FlgN is a bacterial flagellar protein, and the version targeted here comes from Rhodospirillales (the sequence may cover just one domain). The site of interest is a mostly helical surface where hydrophobic side chains sit among charged ones.

Target sequence: MEQAEQQTEMQKKISDYQEILLTFAELLQEENQALRDYNVVRVSEMYEQKAQIVSVYRNLVAYFIKNQHALASMDDEAKATLKQNSLKLDELLRENDLLLKTRMETSKSVIGSIVNVAKMTSKSNSTSYGAQGQFNQPDNQHSAIAVNRTL

The binder is a 66-residue miniprotein built from two helices.

Starting design: SLEELFKKVKYYKKKLDNLEDELADELKSPNSSKEKIDYLQEQIKKTAKKADYYFLKYLQEVAAQN

Computed backbone of the complex, before any changes:
């Protein structure tokens, strides 16, 4: 019972992880292009999507830290795909870090304002978003800080 | 080695969790220091990069074993 349930969950997590690697890479390709173009507005527009993707990515990483054997049990084809996707993500993350360091200084006034509003960590952990009809902006800025932490 | 890489992943994940808790506490303080917040945010950014780096290297090494 519990073994069969854990095996099914493990296979879903592996599938979800392959998917999130591709999704995160696609986002980073778009963000890196926007950063190369000094398109501050487009970078700002991507903050919520990036925060959502990063949150899913980090939750899956936490699962595999707790379940170390899950990745090692993959068949050779799945491992080869995983390696290819992880190498691509690694490259995109390194480029993203460089671009943020060099382009963020040029765009600090806009992006810095967004980060400063996102200091309410407890609000990002709750379902109180429904009570935030007029206050949603501060809670969404906490997600922007989380995105920068991934970098 | 896989074992060494995974130990690095766990170390930086733990460090990151601790830094995030410290930042959350500072943000709730009515006498919060902007200098402390900026310091913690920079440390979190650096630590997250190390955690990501070692986890991706761990993945690459797992995949290399067939």
């Amino acid at each position: 019972m519990e073994q069969a349930e854990q095996q099914t969950e493990m296979q879903k997590k592996i599938s979800d992880y392959q998917e999130i690697l591709l999704t995160f890479a696609e986002l980073l390709q778009e963000e890196n292009q926007a950063l190369r173009d000094y398109n501050v507005v487009r970078v700002s527009e991507m903050y919520e999507q990036k925060a959502q993707i990063v949150s899913v990515y980090r939750n899956l990483v936490a699962y595999f830290i707790k379940n170390q054997h899950a990745l090692a049990s993959m068949d050779d084809e799945a491992k080869a795909t995983l390696k290819q996707n992880s190498l691509k993500l690694d490259e995109l993350l390194r480029e993203n870090d460089l671009l943020l360091k060099t382009r963020m200084e040029t765009s600090k006034s806009v992006i810095g304002s967004i980060v400063n509003v996102a200091k309410m960590t407890s609000k990002s952990n709750s379902t109180s978003y429904g009570a935030q009809g007029q206050f949603n902006q501060p809670d969404n800025q906490h997600s922007a800080i989380a995105v920068n932490r991934t970098l | 080695s896989l074992e060494e890489l995974f130990k690095k992943v766990k170390y930086y994940k733990k460090k990151l969790d601790n830094l995030e808790d410290e930042l959350a506490d500072e943000l709730k303080s009515p006498n919060s220091s902007k200098e402390k917040i900026d310091y913690l945010q920079e440390q979190i950014k650096k630590t997250a990069k190390k955690a990501d780096y070692y986890f991706l290297k761990y993945l690459q090494e797992v995949a290399a074993q067939n």

Every structure and binding outcome below comes from a prediction model, and none is measured. The model cannot place the starting design on the target with any confidence. Each round makes one swap in the binder and compares the result with the best design so far.

## Round 1: Q60R

Q60R, near the end of the binder's second helix, is predicted to impair binding. The swap replaces a neutral amide with a longer, positively charged side chain. Neither version has a trustworthy placement on the target, so there are no contacts to explain the drop. The starting design stays.

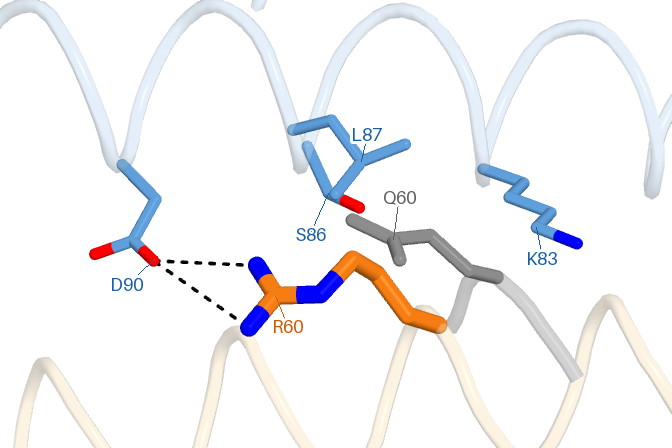
Q60R with target residues K83, S86, L87 and D90; in the close-ups, the old side chain is gray, the new one orange and the target's residues blue. Here and below, any dashes link polar atoms that lie close in one sampled model; some don't hold up in repeat predictions, and the text doesn't count them.

## Round 2: L59D

With L59D, one position earlier, the design is less likely to bind, by the model. Aspartate puts a negative charge where leucine offers only hydrocarbon, and charges are costly to bury. That is only a possible cause, since the binder's position remains uncertain with either residue.

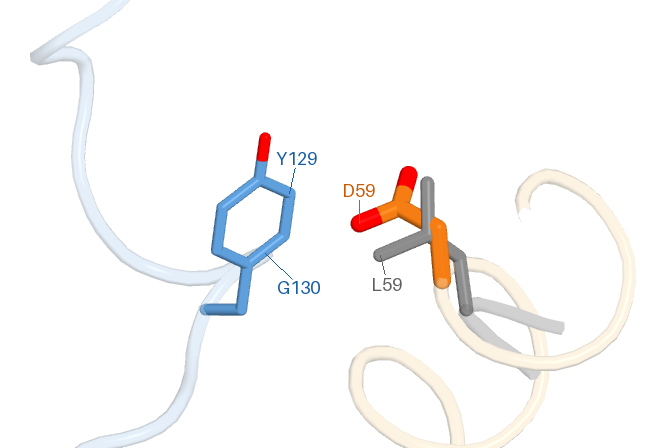
L59D with target Y129 and G130, the old binder laid onto the new pose.

## Round 3: V9F

V9F, in the binder's first helix, is inferior by the score. A large aromatic ring needs much more room than valine and may not find it here. Once again the model settles on no reliable complex, so the starting design remains the reference.

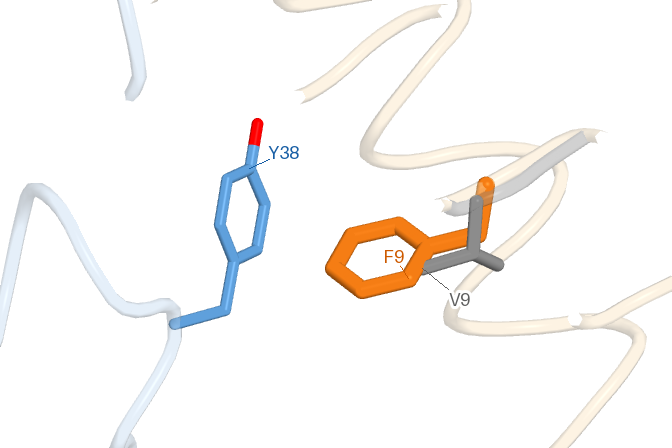
V9F with target Y38, the old binder laid onto the new pose.

## Round 4: L59V

The L59V design is predicted to bind far more tightly. The model now places the binder with confidence, and V59 nestles against target Y17 and L82. Nearby, binder F55 and L56 meet hydrophobic target residues, while binder K57 and Q60 both engage target D90.

Valine keeps the hydrophobic character that aspartate gives up, but is one carbon smaller than leucine. A reasonable inference is that this spot suits a compact nonpolar group that lets the helix lie close. L59V is carried forward.

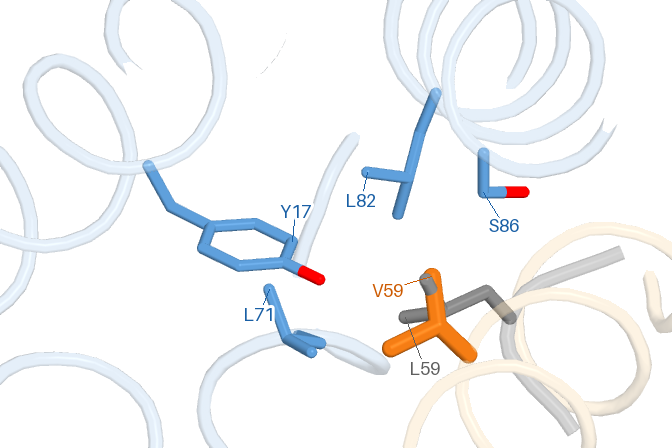
L59V with target Y17, L71, L82 and S86.

## Round 5: Q60R

On the L59V background, Q60R is predicted to diminish binding sharply. Binder Q60 rests against target L87 and hydrogen-bonds to target D90. Arginine makes a salt bridge to D90 instead and touches target K83 and S86 as well as L87.

Locally that looks attractive, but the binder moves. Its K57 loses a salt bridge to the same D90, and its A63 comes away from target L82. The new ion pair merely replaces an existing one, and the lost packing may add to the cost.

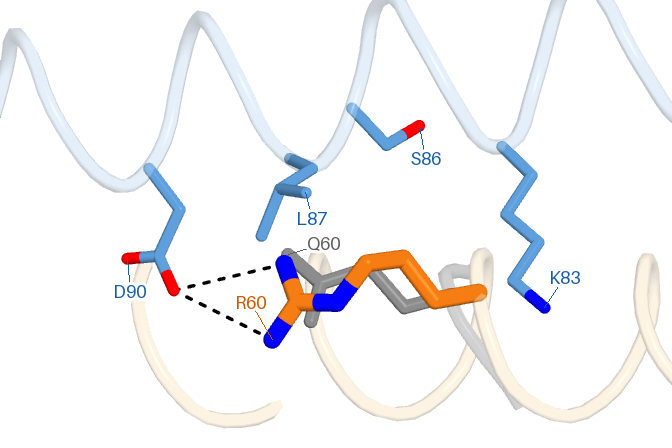
Q60R with target K83, S86, L87 and D90.

## Round 6: A64L

A64L, at the tip of the second helix, is far inferior by the score. Alanine only grazes target K83, and leucine does no more despite its size. Meanwhile the binder repositions, and its A63 again loses contact with target L82. The added bulk appears to disturb a neighbor without finding anything to grip.

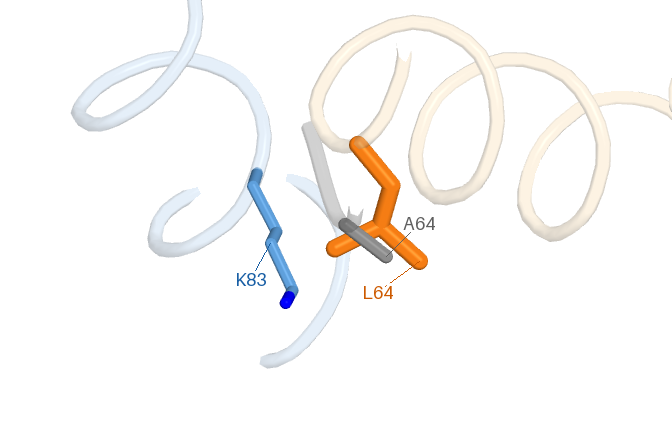
A64L with target K83.

## Round 7: F55Y

F55Y makes the design much less likely to bind, by the model. In the middle of the binder's contact face, F55 sits against target Y17, V61 and F64, a cluster of aromatic and aliphatic side chains. With tyrosine, the model no longer finds a dependable placement.

The only addition is a hydroxyl group. It probably lacks either room or a hydrogen-bonding partner in these greasy surroundings.

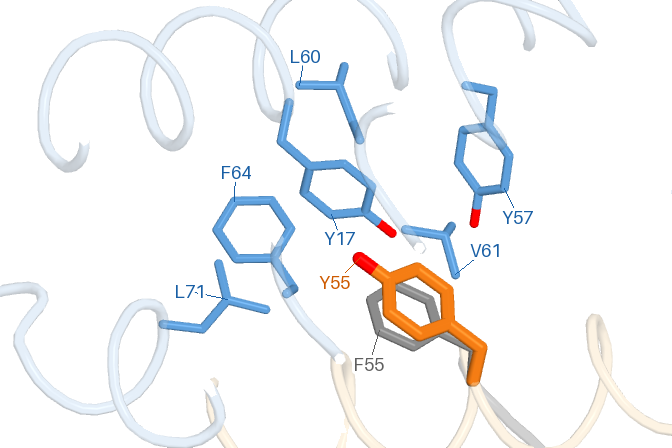
F55Y laid onto the earlier design's pose, with target Y17, Y57, L60, V61, F64 and L71.

## Round 8: L56F

Next door, L56F is predicted to bind much more weakly. Binder L56 lies along a target helix, touching S86, L89 and D90, and with phenylalanine the confident complex disappears. Both side chains are hydrophobic, so shape is the likely issue: a broad, rigid ring may not fit where leucine does.

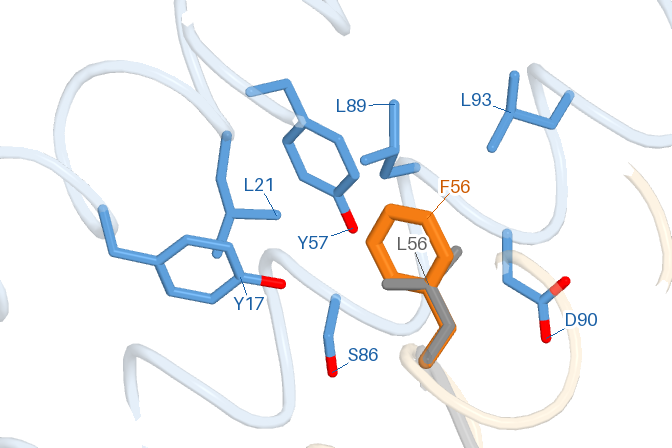
L56F laid onto the earlier design's pose, with target Y17, L21, Y57, S86, L89, D90 and L93.

## Round 9: F6L

F6L, near the start of the first helix, is predicted to impair binding severely. Binder F6 spans target I65 and Q68. Leucine keeps the Q68 contact but misses I65, and the binder settles differently. Here the ring's reach seems useful, because it covers a hydrophobic residue that the smaller side chain does not.

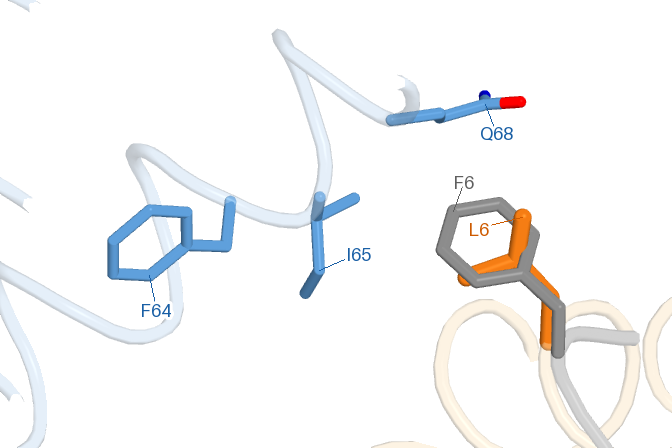
F6L with target F64, I65 and Q68.

## Round 10: E20M

The model rates E20M, farther along the first helix, as much less likely to bind. Glutamate just brushes target I145, while methionine leans against target R149. Elsewhere, binder A63 loses its contact with target L82.

Removing a negative charge near an arginine could be unfavorable, although E20 makes no salt bridge to it. The local contacts do not account for so large a drop.

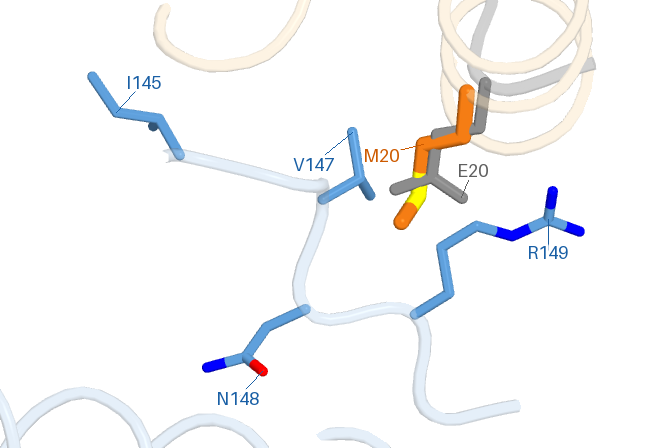
E20M with target I145, V147, N148 and R149.

## Round 11: Q60H

Q60H is predicted to diminish binding greatly. Histidine still touches target L87, but glutamine's hydrogen bond to target D90 is gone and the binder changes position. The short, stiff side chain may be unable to aim a donor at the carboxylate as the flexible amide does. Glutamine stays, and L59V is still the only swap kept.

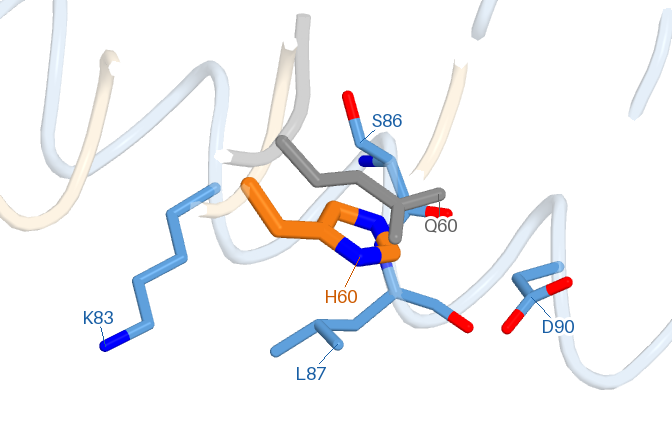
Q60H with target K83, S86, L87 and D90.

## Round 12: K13V

K13V, in the first helix, is predicted to boost binding. Lysine touches target I65; valine keeps that contact and adds one with target Y129 as the binder adjusts its position. A small nonpolar side chain plausibly suits these two neighbors better than a long one with a charged tip. The best design so far becomes L59V+K13V.

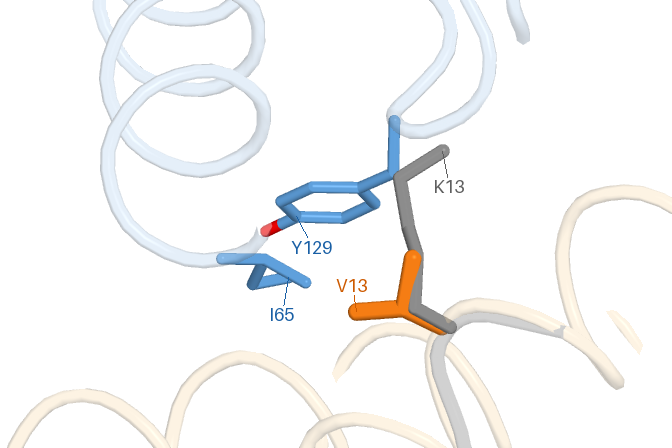
K13V with target I65 and Y129, the old binder laid onto the new pose.

## Round 13: Q60R

With K13V in place, Q60R leaves predicted binding about the same. Arginine keeps the contact with target L87 and turns the hydrogen bond to target D90 into a salt bridge. As in round 5, the binder moves and its K57 gives up its own bridge to D90.

This time, however, no packing is lost at binder A63, which may be why the exchange comes out even. The cost of a swap can depend on the rest of the design. With nothing gained, Q60 is retained.

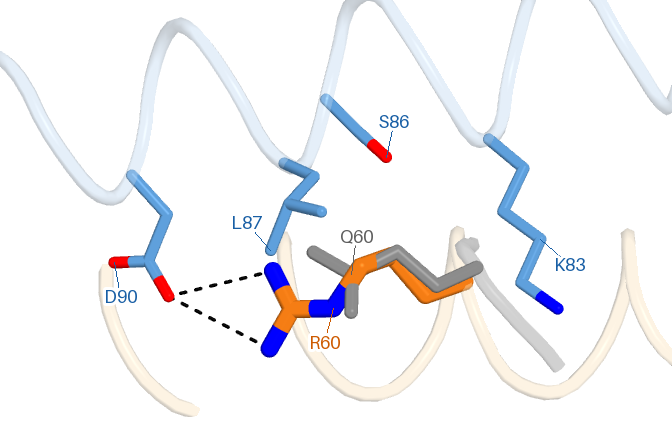
Q60R with target K83, S86, L87 and D90.

## Round 14: F55L

The F55L design is predicted to bind far more weakly. Phenylalanine's contacts with target Y17, V61 and F64 give way to a complex the model cannot place reliably. Leucine is nonpolar, so hydrophobicity alone seems insufficient. Taken with F55Y, this suggests that the site needs a full ring without a polar tip.

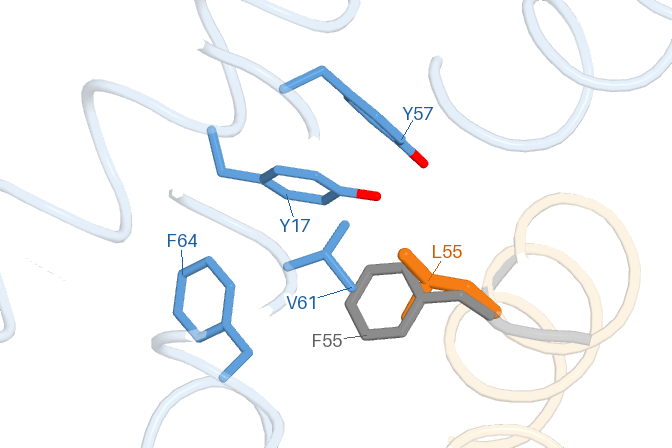
F55L laid onto the earlier design's pose, with target Y17, Y57, V61 and F64.

## Round 15: V9A

V9A is superior by the score. Binder V9 presses against target I65, whereas alanine hardly reaches it. The binder resettles, and its F55 now touches I65 in addition to target Y17, V61 and F64.

Trimming one side chain seems to let a more important one make fuller contact. A preference for something small also agrees with the result for V9F, though that round offers no reliable structure. The best design so far is now L59V+K13V+V9A.

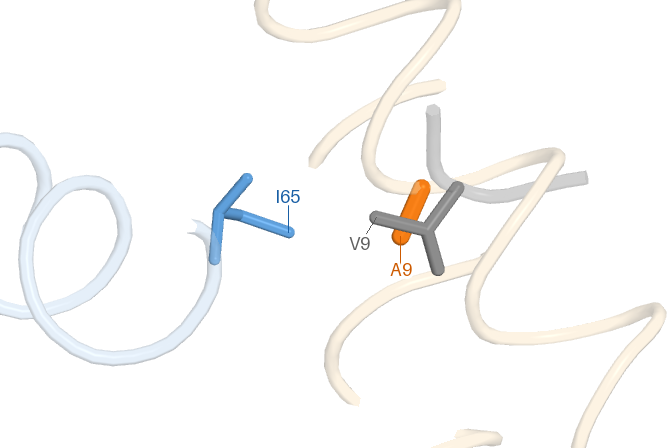
V9A with target I65.

## Round 16: F55N

F55N is predicted to impair binding drastically. Phenylalanine is now surrounded by target Y17, V61, F64 and I65, and with asparagine the model loses confidence in the placement altogether. A small polar amide would both underfill this hydrophobic patch and be costly to bury, combining the suspected drawbacks of leucine and tyrosine.

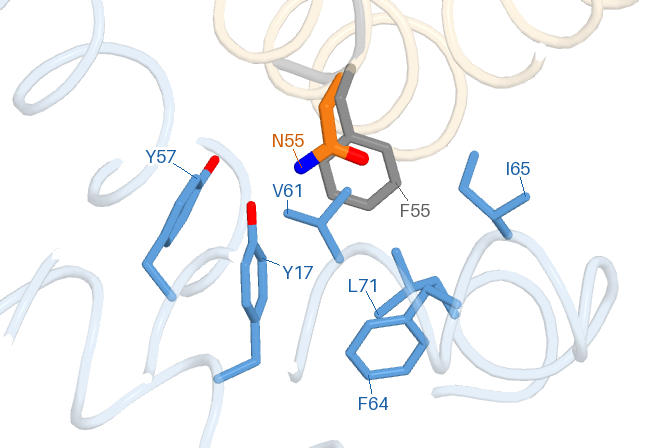
F55N laid onto the earlier design's pose, with target Y17, Y57, V61, F64, I65 and L71.

## Round 17: K10R

K10R, in the first helix, is roughly level by the score. Lysine and arginine both rest against target I65, although the binder's placement changes. Each offers a hydrocarbon stretch ending in a positive charge, and that stretch is presumably what the isoleucine meets. K10 stays.

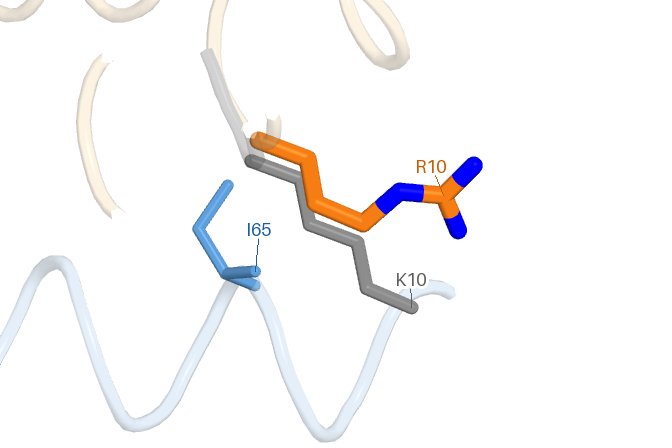
K10R with target I65.

## Round 18: L16A

L16A makes little difference to predicted binding. Binder L16 lies against target R58; alanine drops that contact and only skims target Y129 as the binder moves. The leucine's contact therefore seems dispensable, or is offset by the rearrangement. The swap is not carried forward.

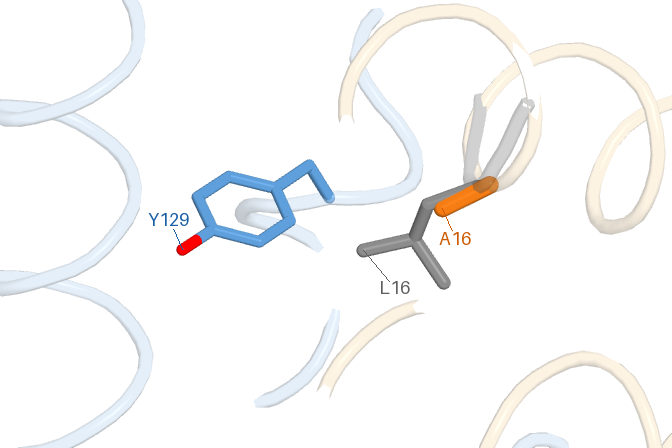
L16A with target Y129, the old binder laid onto the new pose.

## What this target wants

The best design overall is L59V+K13V+V9A. It has a confidently modelled interface and is predicted to bind far more tightly than the starting design.

Final design: SLEELFKKAKYYVKKLDNLEDELADELKSPNSSKEKIDYLQEQIKKTAKKADYYFLKYVQEVAAQN

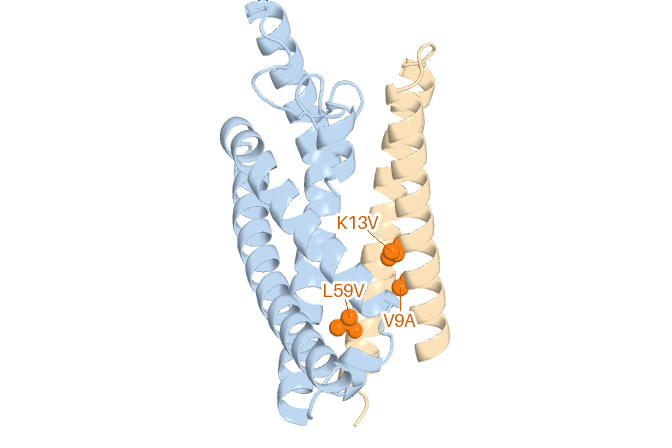
The whole final complex, with the target pale blue, the binder pale orange and the side chains that differ from the start as orange spheres.

The predictions favor a closely fitted hydrophobic face on the binder's second helix. They call for phenylalanine at 55 against target Y17, V61, F64 and I65, leucine at 56 along target S86, L89 and D90, and a compact valine at 59 against target Y17 and L82. Binder A63 extends this face to target K79, L82 and K83, and several swaps that score poorly pull it away from L82.

Polar contacts border that face. Binder K57 and Q60 share target D90, and neither replacement tried at 60 beats glutamine. Binder K49 forms a salt bridge with target D97, and binder Y58 hydrogen-bonds to the backbone of target Q68, though neither position is tested by a swap.

On the binder's first helix, the model prefers phenylalanine at 6 to cover target I65 and Q68, with smaller nonpolar residues nearby: alanine at 9 and valine at 13. Position 10 tolerates arginine, and position 16 tolerates alanine.

The predictions argue against a smaller or more polar residue at binder position 55, a ring at 9 or 56, aspartate at 59, histidine at 60, methionine at 20 and extra bulk at 64. All three swaps that are kept make a side chain smaller while leaving it nonpolar, which suggests that this target favors a binder whose key hydrophobic residues have room to settle in.